# Side-chain substitutions in a nanobody designed against a MerR-type regulator

The target is a MerR-type, HTH-domain-containing transcription regulator from Desulfonema limicola.

Target sequence: MKKNDYGIGEVTHLTGVTIKQLRYWEEKNLIPKPERIVCGERAYRRYDEELLKLISTMKKLIDEGMTVSGASKKAQEIITDEEIKNMEVKNDA

Starting nanobody, numbered sequentially like the target rather than by an antibody scheme: EVQLVESGGGVVQPGGSLRLSCVASRITSYLFSIAWYRQTPGNQRDWLATIMQFGSARYADSVKGRFTVSRDNAKNTVYLQMNSLRPEDTALYYCRDILRDYWGQGTLVTVSS

Backbone model:
């Protein structure tokens, strides 16, 4: 159970990425698939903080003129490099 | 729902080689940025190497030149090739999907004479 997750409407509000774009990015494996939570007879997409960060980063890169696939590649590199850097900083305490 | 499974661990002599594999438990799942870690008892997991969806790779200084990460997208598999193994490489090895923070259960590598 994740405490900080978002519905698709919240993601569109926070990032400016449309519902159609989010579904397309998921379908084309440009972002990981969000979790599905069943509520009654419906399944709702739940986006965690990590996925929101990826989506936000892609949006910024697209706004700067990158293609969607180029933005996916670059956003993944940025996030991965940050994760590696953060681990190294912890070790230098 | 999506699980990662490591395999290929075992016992090897110093100077030997092993190739570890990381797969998603569901054939239709994509592997995005996959990182390898290792852990000895009582210690934090140490990052070793990462390969990204489109093939870019990063390595920790401690394994650069000895370990190579690669992927085969047709098999939806990520590999860690470990060469010139040393006793200090003995550990439980994990793969992790960095973008989703999914982990496998680990595969044991023992380097012993």
């Amino acid at each position: 159970m994740k405490k900080n997750d978002y519905g698709i409407g919240e993601v569109t509000h926070l990032t400016g990425v449309t519902i159609k774009q989010l579904r397309y990015w998921e379908e084309k494996n440009l972002i990981p698939k969000p979790e599905r939570i069943v509520c009654g007879e419906r399944a709702y997409r739940r986006y965690d903080e990590e996925l929101l960060k990826l989506i936000s980063t892609m949006k910024k890169l697209i706004d700067e003129g990158m293609t969607v696939s180029g933005a996916s590649k670059k956003a993944q590199e940025i996030i991965t490099d940050e994760e590696i850097k953060n681990m190294e900083v912890k070790n230098d305490a | 729902e999506v699980q990662l499974v490591e395999s290929g661990g075992g016992v090897v002599q110093p100077g030997g080689s092993l190739r570890l594999s990381c797969v998603a438990s569901r054939i239709t799942s994509y592997l995005f940025s996959i990182a390898w870690y290792r852990q000895t008892p009582g210690n934090q997991r140490d990052w070793l190497a990462t390969i990204m969806q489109f093939g870019s790779a990063r390595y920790a200084d401690s394994v650069k030149g000895r370990f190579t990460v690669s992927r085969d997208n047709a098999k939806n598999t990520v590999y860690l090739q470990m060469n010139s193994l040393r006793p200090e490489d003995t550990a439980l090895y994990y793969c992790r999907d960095i973008l989703r923070d999914y982990w496998g259960q680990g595969t044991l590598v023992t380097v012993s004479s």

All structures and effects on binding described here are computed predictions, not laboratory measurements.

Trial 1. The substitutions Y30→G in CDR1 and L99→F in CDR3 are together predicted to be neutral. Binder Y30 rests against target N29, a contact that glycine gives up. Binder L99 lies against target P32, Q76 and I79; phenylalanine keeps these and extends to target E50 and L54, while binder F32 picks up target L30. The partly hydrophobic site evidently has room for a ring, though a gain there could be masking a loss at position 30. The starting design remains the baseline.

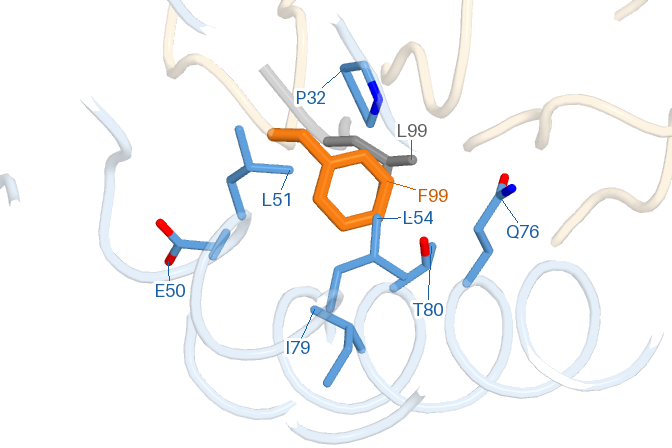
L99→F beside target P32, E50, L54, Q76 and I79, with the old side chain gray, the new one orange and target residues blue. In every panel, a dashed line is a polar contact in that particular model; some don't hold up in repeat predictions, and the text doesn't count them.

Trial 2. R96→Y, in CDR3, is predicted to be deleterious. The arginine forms a salt bridge with E83 on a target helix, whereas the uncharged tyrosine finds no stable partner. A new contact between binder W47 and target E88 does not compensate. The loss of charge pairing is the likely cause, and R96 is retained.

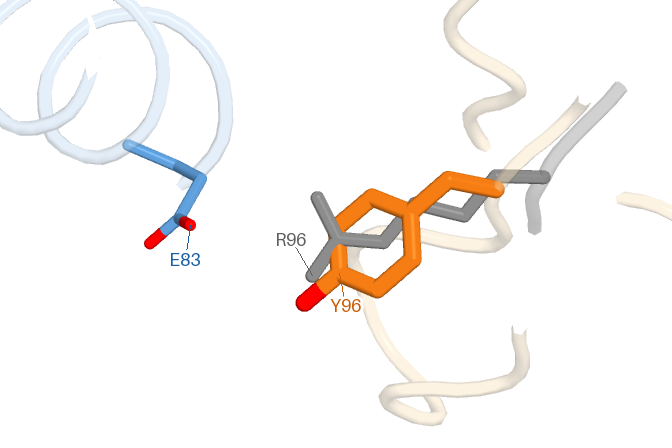
R96→Y with target E83.

Trial 3. For the CDR2 substitution M52→L, the predicted effect is neutral. Leucine lies against target E77 and T80 just as methionine does. This helical surface seems to accept either medium-sized nonpolar side chain, with no special need for the sulfur or flexibility of methionine. The baseline keeps M52.

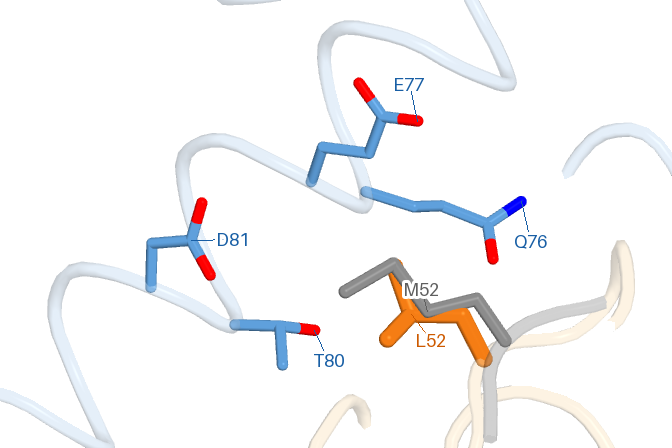
M52→L with target Q76, E77, T80 and D81.

Trial 4. Combining F32→N in CDR1 with R100→Y in CDR3 is predicted to be strongly deleterious. In the baseline, binder F32 covers target loop residues N29, I31 and P32. Binder R100 leans on the same proline, donates a hydrogen bond to the backbone of target K33 and pairs with target E35. The variant cannot be placed reliably, so its contacts are unknown. Losing a hydrophobic ring and a positive charge at one loop plausibly undermines that part of the interface, but the two effects cannot be separated. Neither substitution is kept.

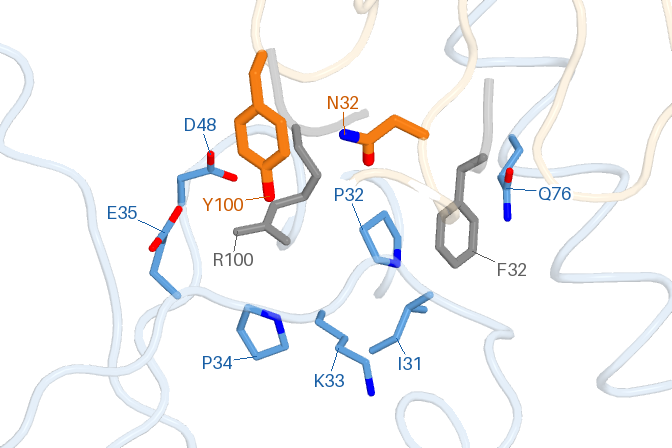
R100→Y and F32→N with target I31, P32, K33, E35 and D48.

Trial 5. G55→S in CDR2 and I98→V in CDR3 are jointly predicted to be beneficial. Position 55 has no persistent contact with the target as either residue. At position 98, isoleucine sits against target T80 and E83, and valine adds target I84 despite being smaller. The shorter branched side chain may seat more closely against the helix, or serine may restrict the flexibility of CDR2; the trial does not distinguish these possibilities. Both substitutions enter the baseline.

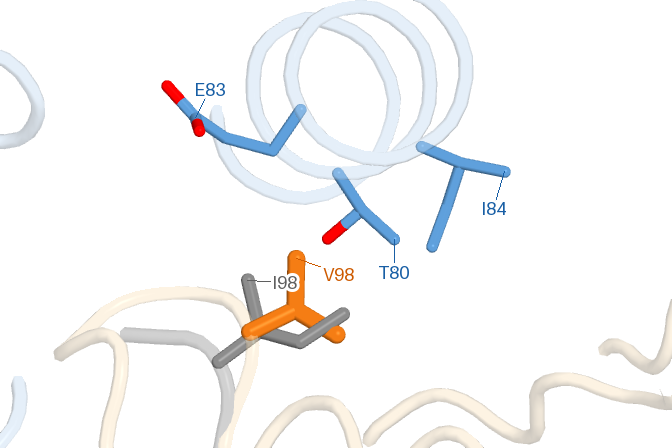
I98→V with target T80, E83 and I84.

Trial 6. Introducing arginine twice, as M52→R in CDR2 and L99→R in CDR3, is predicted to be strongly deleterious. Baseline M52 lies on target E77 and T80, and baseline L99 on target Q76 and I79, but the variant yields no dependable binding mode. These positions have accepted nonpolar replacements in trials 1 and 3, which suggests that a long, charged side chain is hard to bury at one or both, even with a target glutamate nearby. The baseline is unchanged.

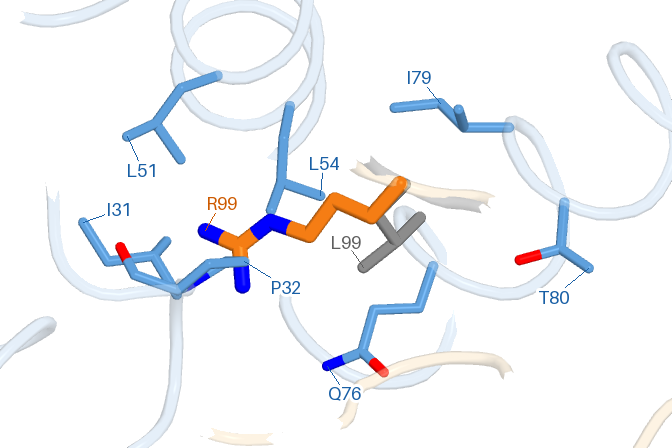
L99→R, overlaid on the earlier design's pose, with target P32, L54, Q76 and I79.

Trial 7. The set A35→V in CDR1, T50→F in CDR2 and R100→Y in CDR3 has a strongly deleterious predicted effect. Binder position 35 only grazes the target, at I84 before and T80 after. Phenylalanine at 50 turns marginal contact with those residues into fuller packing, but binder M52 loses target T80 and binder V98 loses target I84. Binder F32 also trades target N29 for L54 and Q76. R100, which in this baseline pairs with target D48, is replaced by a tyrosine that merely rests against the aspartate, without the contacts to target P32 and the K33 backbone. Crowding at the helix and lost polar interactions may both contribute. The set is discarded.

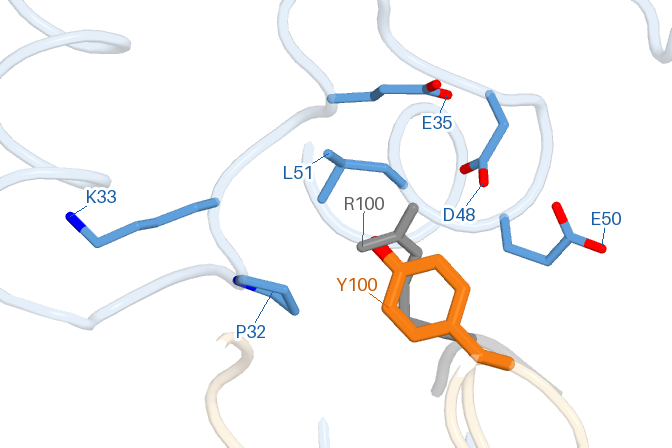
R100→Y with target P32, K33, E35 and D48.

Trial 8. Three CDR1 substitutions, T28→R, Y30→D and S33→G, are together predicted to be strongly deleterious. In the baseline, binder T28 brushes target K33, binder Y30 meets target N29, and binder S33 both contacts and hydrogen-bonds to target T80. No credible complex emerges for the variant. Arginine near a target lysine could be repelled, and glycine could loosen CDR1, but both explanations are conjecture. None is carried forward.

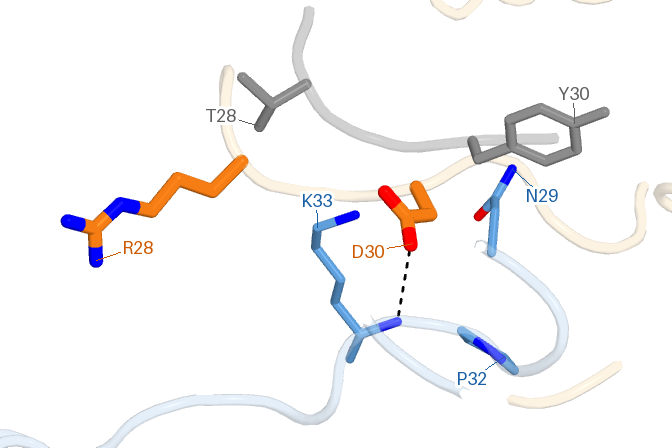
Y30→D and T28→R with target N29, P32 and K33.

Trial 9. T28→D in CDR1, with F54→D and A57→N in CDR2, is predicted to be beneficial. Binder D28 brushes target K33 as the threonine did, binder D54 takes over the phenylalanine's contact with target K73, and position 57 stays clear of the target. Elsewhere, binder R58 gains a salt bridge to target E77. Each new aspartate lies near a target lysine, so improved charge complementarity is a reasonable inference, although no single substitution can be credited. All three join the baseline.

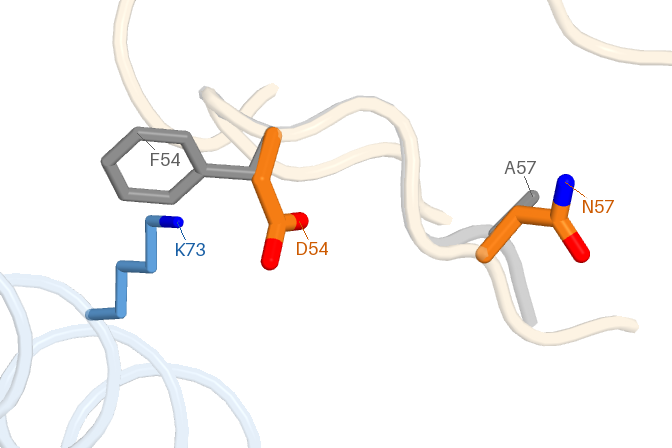
F54→D and A57→N with target K73.

Trial 10. A strongly deleterious outcome is predicted for Q53→A in CDR2 combined with R96→F and R100→L in CDR3. Baseline Q53 hydrogen-bonds to target Q76 and the backbone of target N29, linking helix and loop, while R96 and R100 pair with target E83 and D48, respectively. The nonpolar replacements can supply none of these bonds, which probably explains why the variant has no well-defined position on the target. Only position 96 has been shown to be sensitive by itself, in trial 2. The baseline stands.

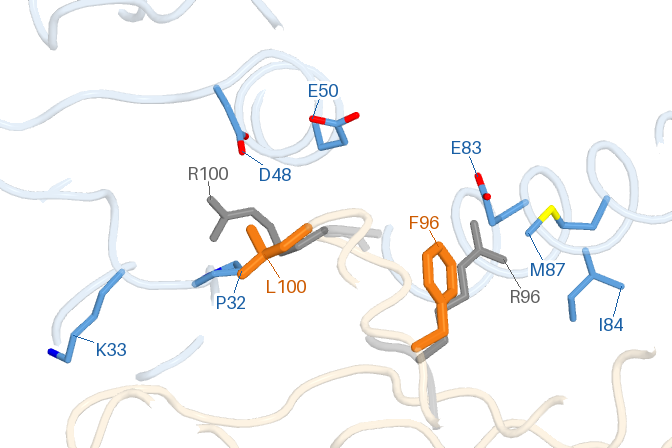
R100→L and R96→F with target P32, K33, D48 and E83.

Trial 11. S33→L in CDR1 and D54→W in CDR2 are predicted to be deleterious as a pair. Leucine exchanges the serine's hydrogen bond and packing at target T80 for contact with target Q76. Tryptophan spreads over target S72 and K73 but offers the lysine no opposite charge. The nanobody shifts, gaining contacts that include a hydrogen bond from binder S55 to target E77, while binder R58 loses that glutamate and framework Q44 loses target N91. The added bulk may be displacing the binder more than improving its fit. Both substitutions are dropped.

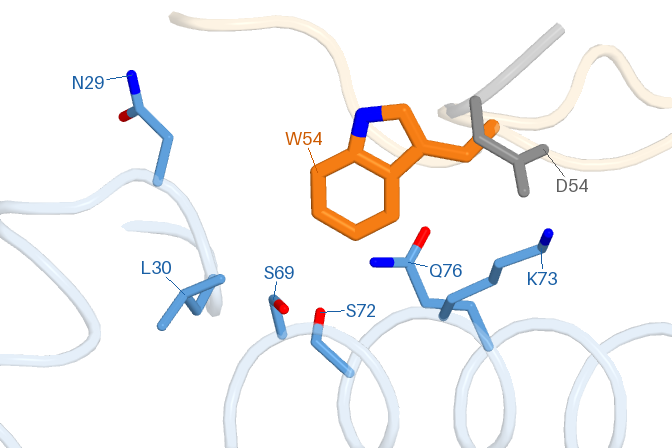
D54→W with target S72, K73 and Q76.

Trial 12. On its own, the CDR2 substitution R58→E is predicted to be strongly deleterious. The baseline arginine bridges target E77 and D81, which lie about a turn apart on one helical face. With glutamate, the complex can no longer be modelled with confidence. Charge reversal presumably converts attraction into repulsion at this acidic patch, and R58 stays.

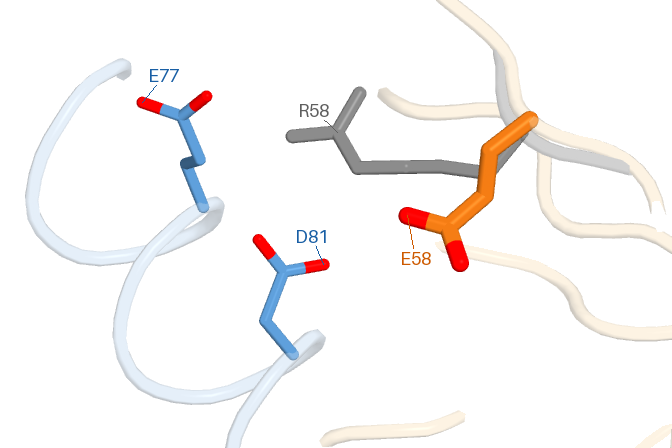
R58→E, overlaid on the earlier design's pose, with target E77 and D81.

Trial 13. R58→N in CDR2 together with R100→N in CDR3 is predicted to be deleterious. Binder N58 makes no lasting contact where arginine paired with target E77 and D81. Binder N100 loses the salt bridge to target D48 and only skims target K2 and P32. Asparagine is polar but apparently lacks the necessary reach and charge. The penalty is milder than in trial 12, consistent with removal of a charge costing less than its reversal. Both arginines are retained.

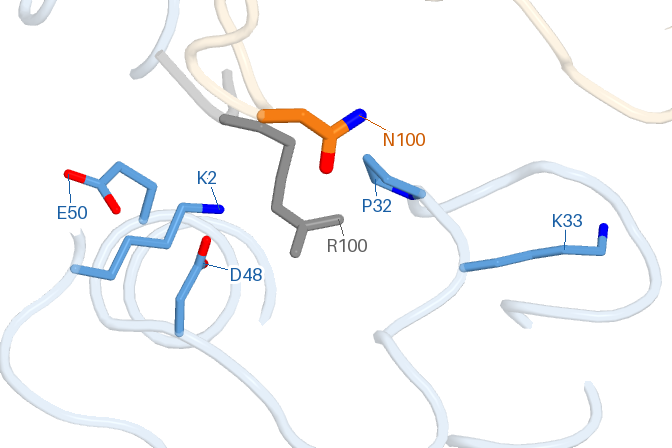
R100→N with target K2, P32, K33 and D48.

Trial 14. Within CDR1, Y30→D and S33→V have a deleterious predicted effect. The aspartate leaves target N29, the tyrosine's partner, for target P32 and a hydrogen bond to the K33 backbone. Valine cannot reproduce the serine's hydrogen bond to target T80 and makes only glancing contact there and at Q76. The binder repositions: the backbone of its S29 and L31 bonds to target N29, but its E1 approaches the like-charged target E35, and its F32 lifts off target N29, I31 and P32. The new hydrogen bonds seem a poor exchange for that aromatic packing. The baseline does not change.

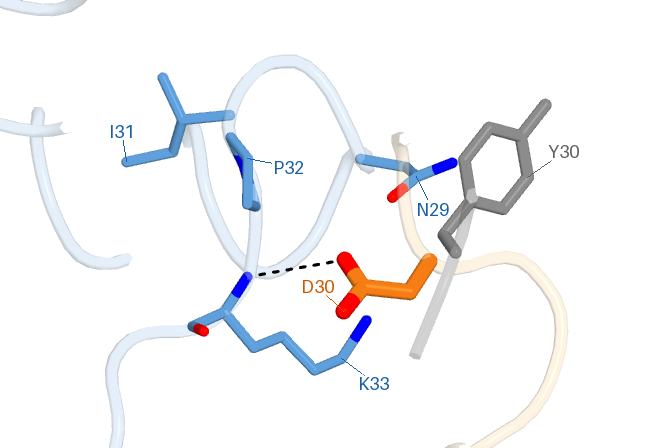
Y30→D with target N29, I31, P32 and K33.

Trial 15. The combination of R58→F in CDR2 with L99→F and R100→K in CDR3 is predicted to be strongly deleterious. Binder F58 abandons target E77 and D81, while binder F99 adds target L54 to the leucine's contacts with Q76 and I79. Binder K100 hydrogen-bonds to the target K33 backbone but, although positive, preserves neither the D48 salt bridge nor the P32 contact. Binder S33 and M52 lose their packing against target T80, and binder D101 nears the like-charged target E50. Since F99 was tolerated in trial 1, the missing arginines are the likelier cause. The variant is set aside.

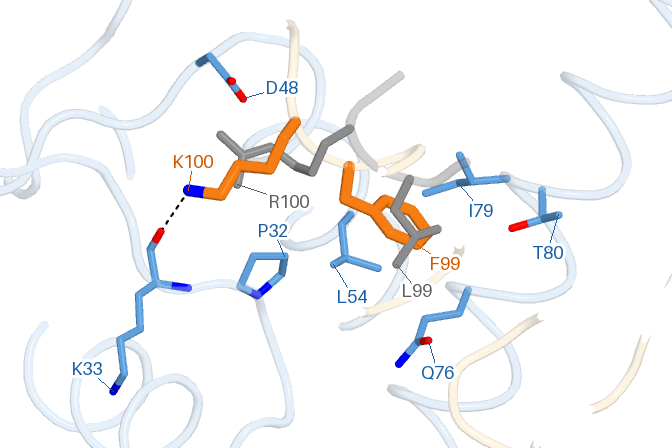
L99→F and R100→K with target P32, K33, D48, L54, Q76 and I79.

Trial 16. Y30→Q and F32→L, both in CDR1, are predicted to be deleterious. Glutamine maintains the tyrosine's contact with target N29. Leucine holds target I31 and P32 and gains Q76, but gives up the phenylalanine's contacts with target N29 and L30. Given that glycine at position 30 was tolerated in trial 1, reduced coverage of the target loop at position 32 is the more plausible explanation, though it is not tested alone. Both aromatic residues remain.

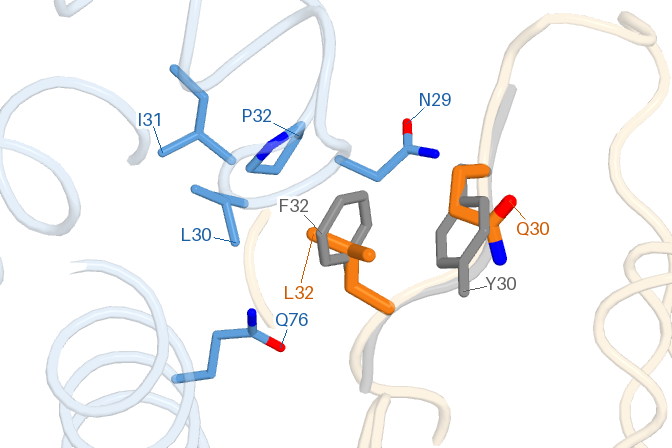
F32→L and Y30→Q with target N29, L30, I31, P32 and Q76.

Trial 17. The CDR1 substitution S33→P is predicted to be beneficial. Proline relinquishes the serine's hydrogen bond and packing at target T80 and rests against target Q76. Binder R26 and D28 gain hydrogen bonds to the target K33 backbone, and D28 also settles against target P32. In exchange, binder Y30, R58 and V98 lose target N29, E77 and I84, respectively. Leucine also reached Q76 in trial 11, so that contact alone is an unconvincing explanation. Proline's constrained backbone may instead hold CDR1 in a favorable shape, which glycine, leucine and valine would not enforce. P33 enters the baseline.

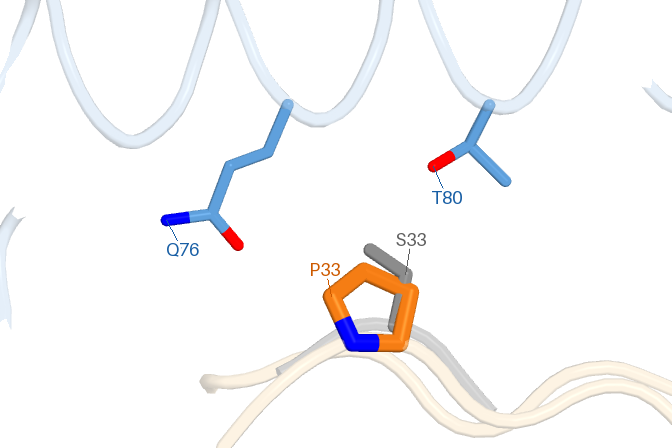
S33→P with target Q76 and T80.

The best design overall is that of trial 17, which carries T28→D, S33→P, F54→D, G55→S, A57→N and I98→V. It has a confidently modelled interface and is predicted to bind far better than the starting nanobody.

Final sequence: EVQLVESGGGVVQPGGSLRLSCVASRIDSYLFPIAWYRQTPGNQRDWLATIMQDSSNRYADSVKGRFTVSRDNAKNTVYLQMNSLRPEDTALYYCRDVLRDYWGQGTLVTVSS

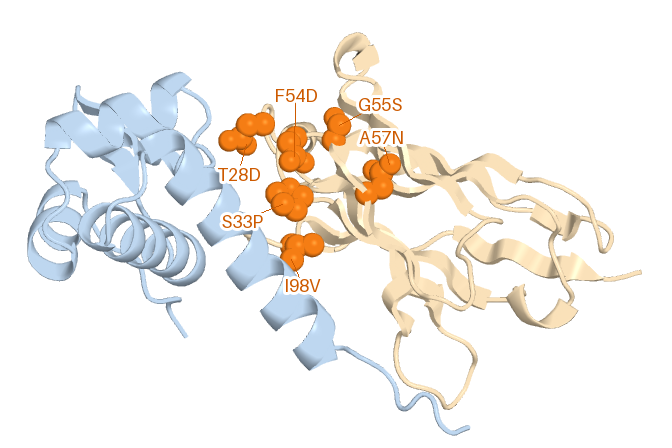
The whole final complex, with the target pale blue, the binder pale orange and side chains that differ from the start as orange spheres.

The predictions favor a binder that spans the target's N29–K33 loop and the helical surface from K73 to M87, with arginines facing the acidic residues. Binder R58 pairs with target D81, R96 with E83, and R100 with D48. Single substitutions support the first two, whereas the evidence for R100 comes from combinations. Binder R26 and Y102 both engage target E35. Aspartates appear to suit binder positions 28 and 54, near target K33 and K73; D54 forms a salt bridge with K73 in the final model, although it also lies close to target E77.

Among the uncharged positions, the models favor an aromatic ring at binder position 32 over the target loop, proline at 33, and a glutamine at 53 that bonds to both loop and helix. Nonpolar residues suit the rest: methionine or leucine at 52 and valine at 98 against target T80, and leucine or possibly phenylalanine at 99 against target Q76 and I79. Framework W47 covers target I84, while Y37 and W103 cover target M87. The predictions disfavor removing or reversing the arginine charges, placing arginines at 52 and 99 together, shrinking F32, and adding bulk that gains local contact while disturbing its neighbors.